Substitutions in a minibinder against a phage SprT-like protein

Target, an SprT-like protein from an uncultured Caudovirales phage (possibly a single domain of it): MKTNTKPLIPRLIRVGNKRYSVEVIEALLDKQQLGRIQYGEQRIQIGMRNGVTNRKRSAADVRDSFWHELVHAILYDMGRHNLNRDEAFVLAFASRLSTAIDSARF

Starting design, an 86-residue minibinder: SSEETLKLLKELAKVVVQQLGFDAEEAKSLKRHFKKAFAEDDGPLSPEQEEFVEEFFDALVELAEEEDSDEEWEEDDDEEEEEEEN

The two are predicted to dock like this:
């Protein structure tokens, strides 16, 4: 319990009273998306490939996308819809959070 | 927009700490690393953005500290109250 490792992407995560499924799939239908959240279905999907370039993404890049969608889920559950629509903020926050988590020395 | 929203944020931080296995020292290190990287690359946060960031990480650290000390005993509180009722 005191020992930490870099987090794996969970298959299920609780956000408030809701449970979101999390799937890492080969590619999203929308080729310009790297991740997708569906609040009504409580589903997060992360693509393993960049749909535009068809290149496989690094594990770190995939984790970055997971945090991005999780931040959207959190902001939605909090009712902070103005922040949730601020894609520049969500992108920056999730990217910096993911980088901090991946690079933290314990 | 409400105090209930802050409560939900604390619940999410609890899930993150429990599922990802951060202890209190790691959570504090994470907060420092995040704030330094954000300031260097993205510039100052608005007051609303700063509030969200600070509240999230404060909850993360607080919950990591609580898990280090008494995770197993929180579920037994209701039973002790029943024993004292009469």

The site was a largely helical face of the target, spanning F66 to A104, bordered by a strand at I13 to V15 and by loops that included G16, R80 and F106. Every structure and binding outcome described here was computed, and none was measured. Each design was made from the current lead, initially the starting design, and compared with it. All substitutions were in the binder.

Design 1 carried V15I in helix 1. The starting design had no reliable placement on the target, so V15 had no assignable contacts. The substitution was expected to leave affinity about the same and was not kept. The slightly larger side chain left the binder's placement unresolved.

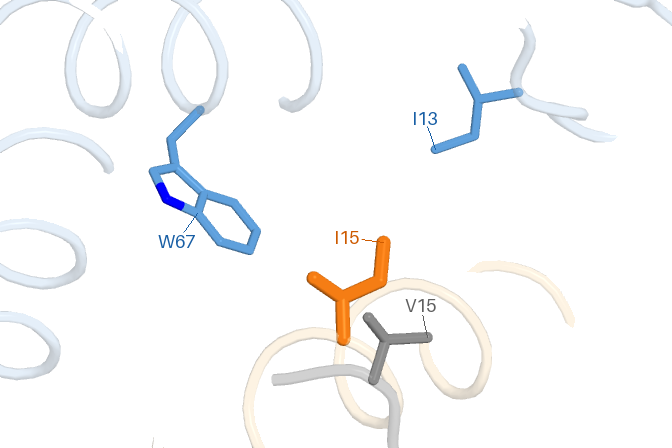
V15I near target I13 and W67, with the old side chain in gray, the new one in orange and target residues in blue. Only one of the repeated predictions is pictured each time, with dashes for its possible hydrogen bonds; the text goes by what most predictions agree on, which may be fewer bonds.

Design 2 combined L20W, in the loop after helix 1, with E51D and F57L in helix 3. The original residues likewise had no known partners. Predicted binding changed little, and the starting design remained the current lead. The complex was still too uncertain to interpret.

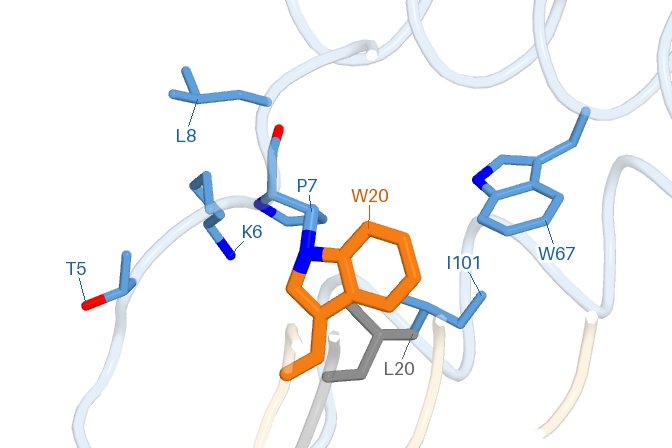
L20W near target P7, L8, W67 and I101.

Design 3 replaced two helix 1 glutamates, neither with defined contacts, through E4Q and E11S. It was predicted to bind more tightly and became the current lead. The binder now had a defined position, with S11 grazing target R14, V15 and G16 and Q4 making no consistent contact. A shorter side chain at position 11 may have fitted better beside the strand, although the two substitutions were not separated.

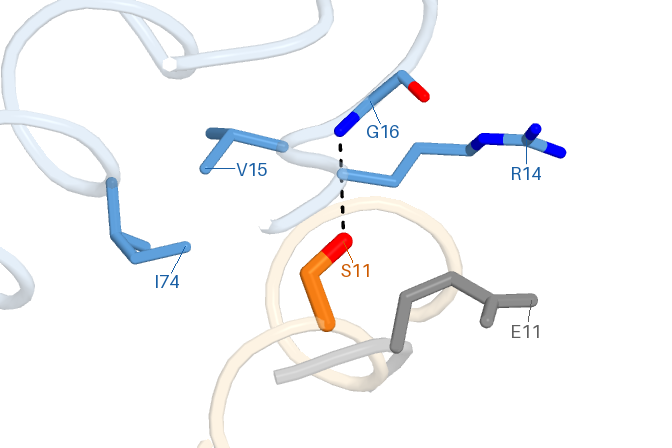
E11S beside target R14, V15, G16 and I74.

Design 4 introduced Q19Y and L30F. Q19 had lightly contacted target P7, L8 and P10, while L30, in helix 2, had rested on target A100. The pair was expected neither to help nor to hurt and was dropped. Y19 lay against target P7, W67 and I101, and F30 reached target L97 as well as A100. Both rings apparently found room, but the extra contact brought no net gain.

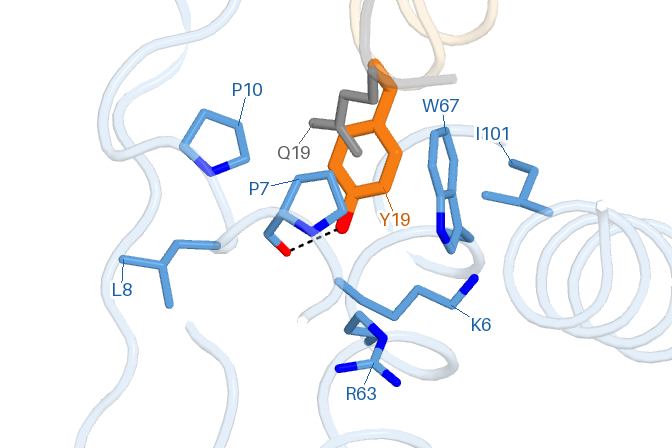
Q19Y among target P7, L8, P10, W67 and I101.

Design 5 carried L8N, E48K and V53S. L8 had lain against target D77 and M78, E48 against target L83, and V53 against target F89 and F93. The design was expected to be a weaker binder and was discarded. It no longer docked reliably. Polar groups facing the target's methionine and phenylalanines may have been costly to bury, but the charge reversal could also have contributed.

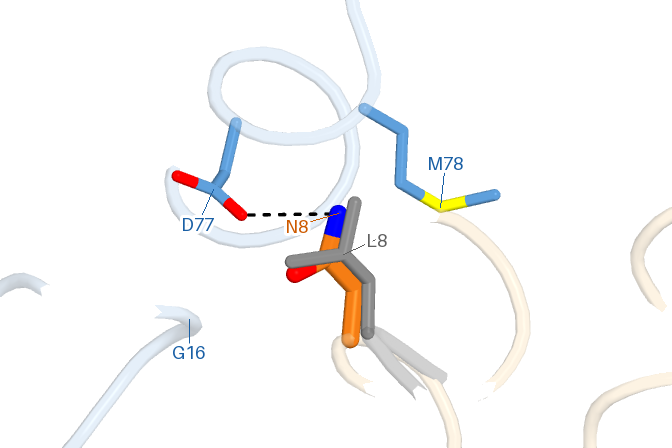
L8N near target G16, D77 and M78.

Design 6 paired F38M with F52S. F38, in helix 2, had covered target F89, A92 and R96, and F52, in helix 3, had sat among target L75, M78, L83, F89 and F93. Together the substitutions were expected to reduce affinity sharply, and they were rejected. No dependable complex emerged. Serine probably left the hydrophobic pocket around position 52 unfilled, though the loss of the F38 ring may have added to the effect.

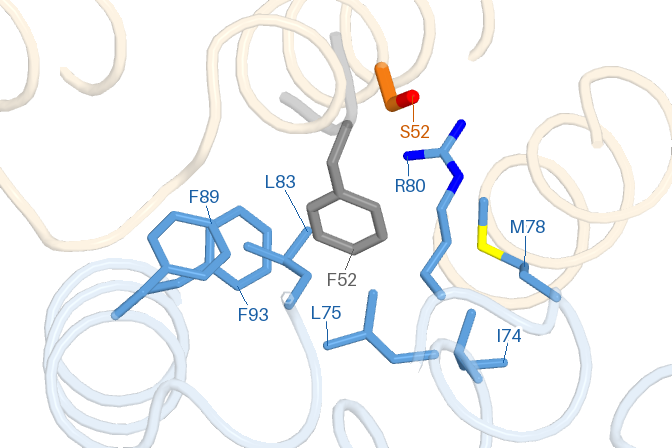
F52S with target L75, M78, L83, F89 and F93.

Design 7 combined S11N, L12M and F38H. S11 had brushed the target strand, L12 had contacted target W67, L70 and I74, and F38 had covered target F89, A92 and R96. The design was predicted to bind more weakly, so the current lead stood. Its placement became uncertain. A more polar ring at position 38 may have suited target F89 poorly, but no single substitution could be held responsible.

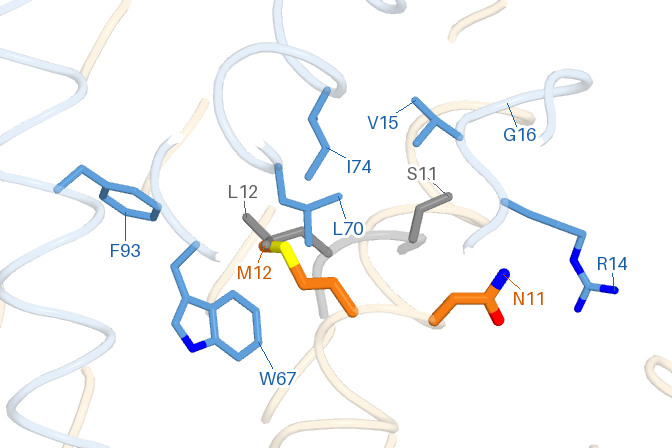
L12M and S11N near target R14, V15, G16, W67, L70 and I74.

Design 8 enlarged two residues through L12F and A37L. L12 had contacted target W67, L70 and I74, whereas A37, in helix 2, had only just reached target R96. The pair was expected to enhance affinity, and both entered the current lead. F12 kept the leucine's partners and added target V71 and F93, while L37 lay across target R96, T99 and A100. Fuller coverage of nonpolar surface, including the hydrocarbon stem of the arginine, was a plausible cause.

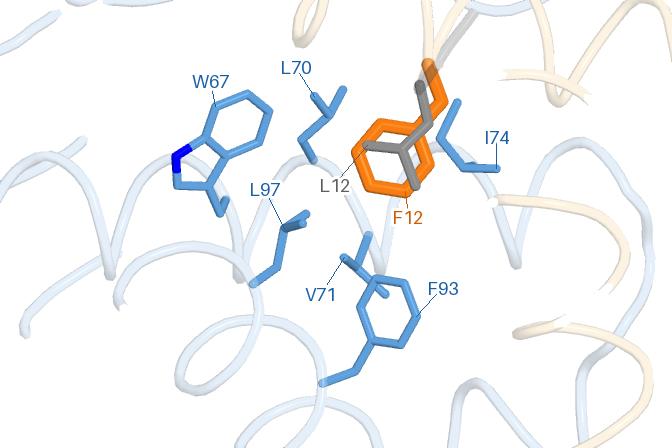
L12F among target W67, L70, V71, I74, F93 and L97.

Design 9 carried Q18H and the reversion L37A. Q18 had no persistent partner, and L37 had spanned target R96, T99 and A100. These changes were expected to hurt binding and were not retained. Neither new residue held a contact. Binder F12 also lost target V71 and F93, and binder H33 lost target A100. Because position 18 stayed clear of the target, the loss of leucine was the likelier cause, suggesting that L37 helped seat the wider interface.

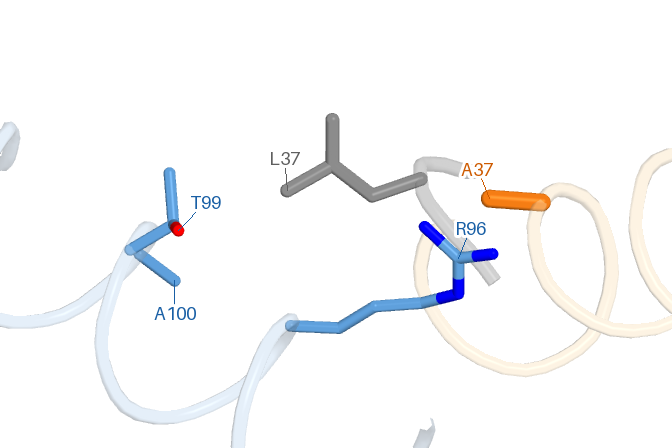
L37A opposite target R96, T99 and A100.

Design 10 introduced E26R and F52L. E26 had rested against target F106, and F52 had occupied the pocket of target L75, M78, L83, F89 and F93. Predicted affinity fell, and the design was set aside. R26 still met target F106, but L52 no longer reached target F93, and binder V53 lost target F89. Binder V16 gained target I101, and binder H33 formed a hydrogen bond to target S103. Leucine was probably too small for the pocket, although the charge reversal at position 26 was not excluded.

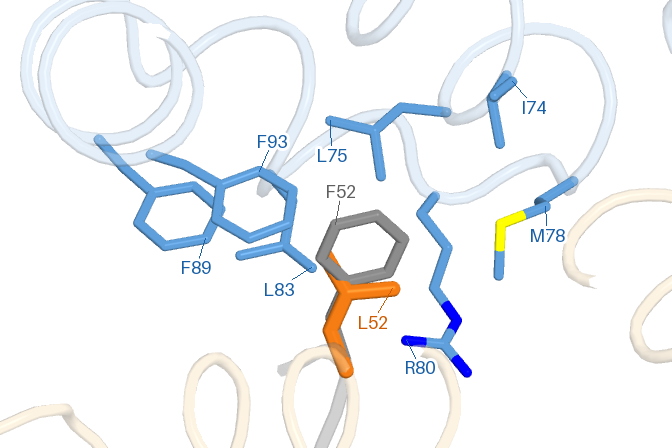
F52L among target L75, M78, L83, F89 and F93.

Design 11 carried F34V alone, at a helix 2 residue that had contacted target F93, R96 and L97. It was expected to be a weaker binder, and F34 was retained. V34 kept target R96 and L97 but fell short of F93. Binder F38 picked up that contact, while binder L37 lost target T99 and A100. The large ring at position 34 thus appeared both to reach F93 and to keep helix 2 seated.

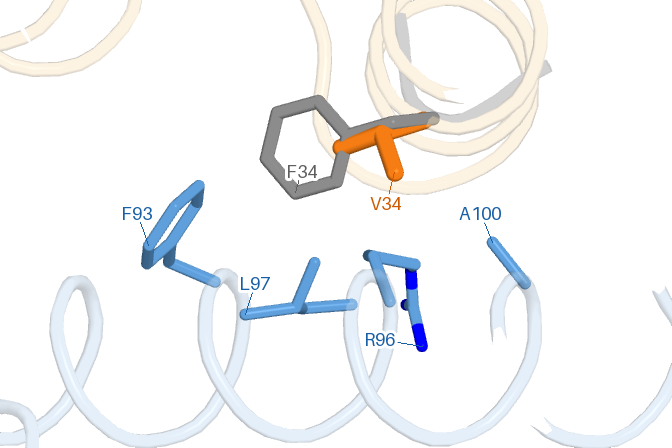
F34V near target F93, R96, L97 and A100.

Design 12 paired Q19T with F56K. In the current lead, Q19 had contacted target L8 and hydrogen-bonded to the backbone of target P7 and L8, while F56, in helix 3, had lain on target F93 and L97. The design was predicted to bind far more weakly and was rejected. It had no trustworthy bound position. Placing a charge against hydrophobic residues was the likelier problem, since Q19 had been replaceable in design 4, though the short threonine may also have mattered.

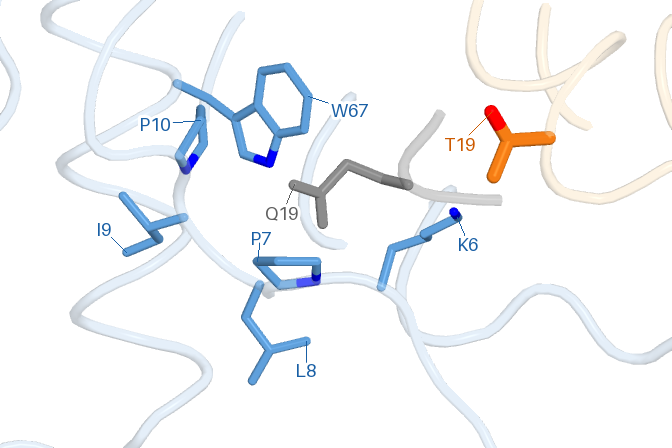
Q19T near target K6, P7, L8, P10 and W67.

Design 13 introduced S11D and E55D. S11 had skimmed target R14 and G16, and E55 had formed a salt bridge with target R80. Affinity was expected to stay about level, and neither substitution was adopted. D11 leaned on target R14 and hydrogen-bonded to the backbone of target G16, while D55 preserved the salt bridge. Short acidic side chains therefore seemed acceptable at both positions, which argued against charge alone having been the drawback of E11.

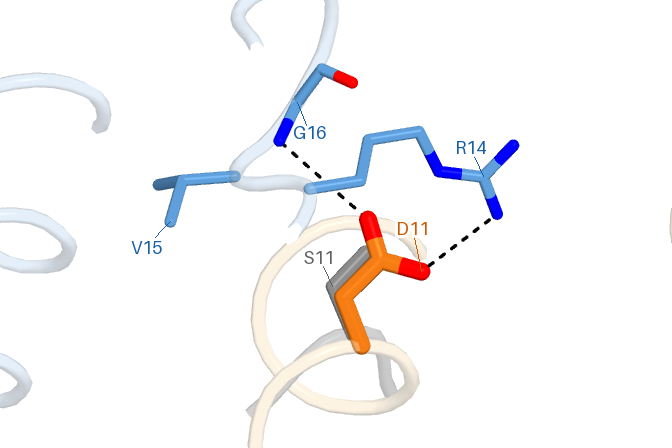
S11D beside target R14, V15 and G16.

Design 14 carried L30I and E48A. L30 had contacted target A100 and I101, and E48 target L83. The design was predicted to bind about as well as the current lead, which stayed in place. I30 kept only target I101, and A48 made slight contact with target L83. Binder F57 gained target L97, whereas binder F12 lost target V71 and F93 and binder V15 lost target W67. The interface apparently absorbed these rearrangements.

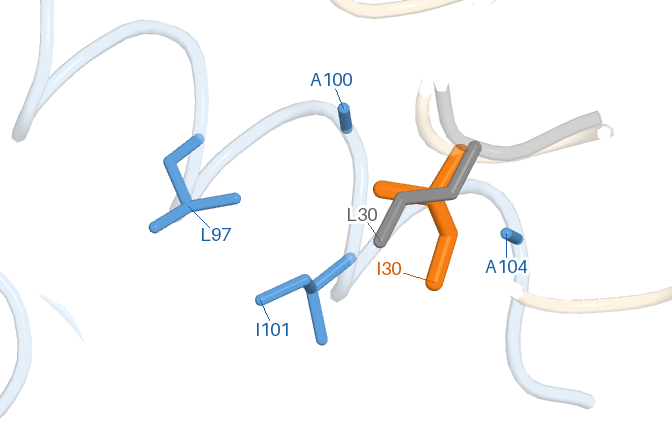
L30I near target L97, A100, I101 and A104.

Design 15 combined F52L with E55R, altering both the residue in the pocket around target L75, L83 and F93 and the salt-bridge partner of target R80. It was expected to reduce affinity greatly and was discarded. The binder could no longer be placed with confidence. Design 10 had stayed docked with F52L, so repulsion between R55 and target R80 probably compounded an underfilled pocket.

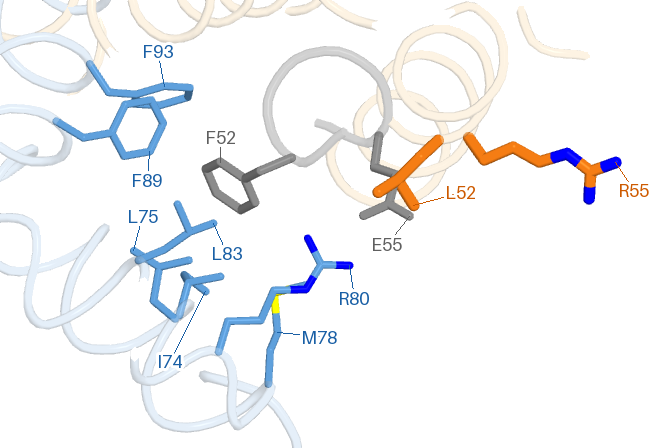
F52L and E55R with target L75, M78, R80, L83, F89 and F93.

Design 16 shortened three residues through F12L, V15A and E48A. F12 had contacted target W67, L70, V71, I74 and F93, V15 target I13 and W67, and E48 target L83. No appreciable change in affinity was expected, and the set was not kept. L12 gave up target V71 and F93, A15 retained only target W67, and A48 grazed target L83. Possibly in compensation, binder S11 hydrogen-bonded to the backbone of target R14 and binder V16 met target I101. The tolerance of leucine at position 12 suggested that A37L had supplied much of the gain in design 8.

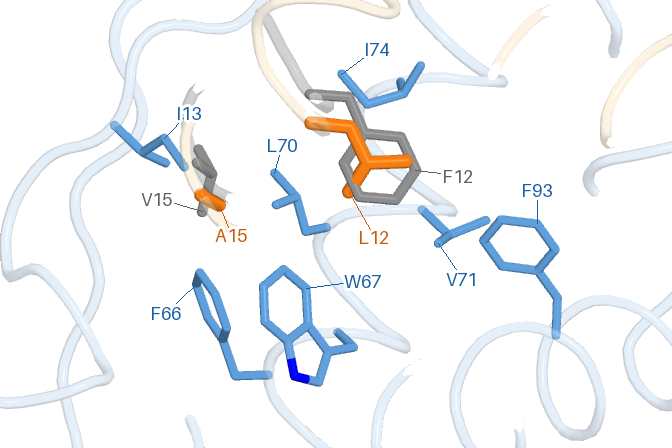
F12L and V15A among target I13, F66, W67, L70, V71, I74 and F93.

Design 17 carried T5A and L8A in helix 1 and G21H in the following loop. T5 had contacted target M78, L8 had spanned target G16, D77 and M78, and G21 had no regular partner. The design was expected to be a stronger binder and became the current lead with all three substitutions. A5 kept target M78, A8 kept only target D77, and H21 lightly met target K2. The contacts did not explain the gain. Alanine may have stabilized the helix or let it approach more closely, and the result suggested that lost bulk at position 8 had not been the problem in design 5.

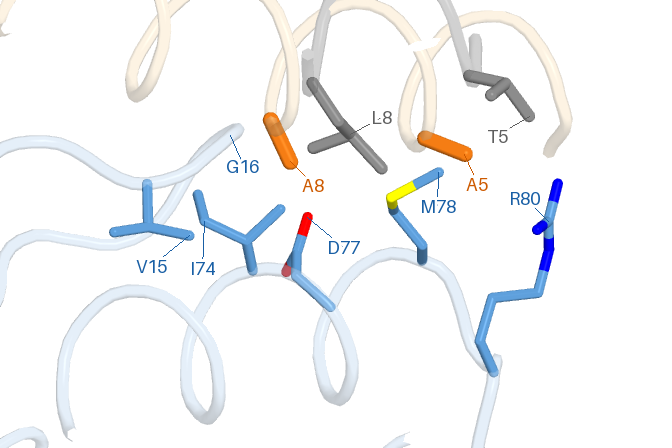
L8A and T5A near target G16, I74, D77 and M78.

Design 18 carried Q49G alone, in helix 3. Q49 had hydrogen-bonded to target D86 and lain against target F89. The substitution was expected to enhance affinity and was carried forward. G49 only skimmed target L83 and F89, while the distant binder Q19 gained target W67. Removing the side chain may have relieved crowding and let the binder settle, but the contacts gave no clear explanation.

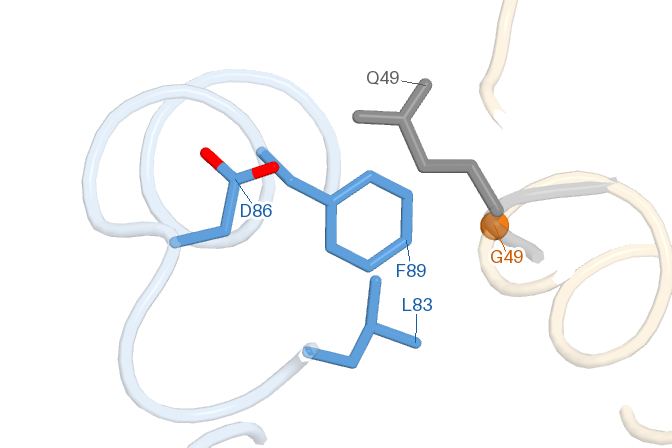
Q49G near target L83, D86 and F89.

Design 18 was the best overall, with a confidently modelled interface, and was predicted to bind far more tightly than the starting design. It had accumulated E4Q, T5A, L8A, E11S, L12F, G21H, A37L and Q49G.

Final sequence: SSEQALKALKSFAKVVVQQLHFDAEEAKSLKRHFKKLFAEDDGPLSPEGEEFVEEFFDALVELAEEEDSDEEWEEDDDEEEEEEEN

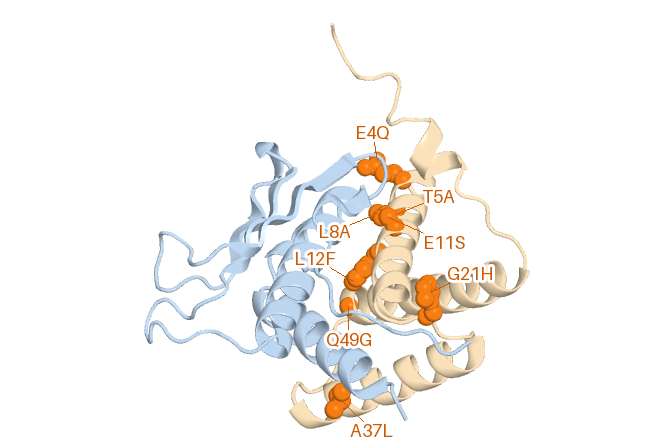
The whole final complex, with the target in pale blue, the binder in pale orange and side chains that differ from the start as orange spheres.

Overall, the predictions favored large hydrophobic side chains over the target's helical face. Binder F34, F52 and F56 converged on target F93, with F52 also filling the pocket at target L75, M78, L83 and F89. Binder L37 and F38 covered the surface around target R96, and either leucine or phenylalanine at position 12 served against target W67, L70 and I74. The evidence was most direct for F34, since the other positions were changed only in combination.

At the margins, the predictions favored small residues at binder positions 5, 8, 11 and 49, and glutamate or aspartate at position 55 opposite target R80. The final model also paired binder D41 and D42 with target R96 and binder E79 with target R14, although those salt bridges were not tested. Binder positions 15, 19, 30 and 48 accepted some variation without predicted benefit. The predictions argued against shrinking positions 34, 37 or 52, against polar or charged residues at 38, 52, 53 or 56, and against a positive charge facing target R80.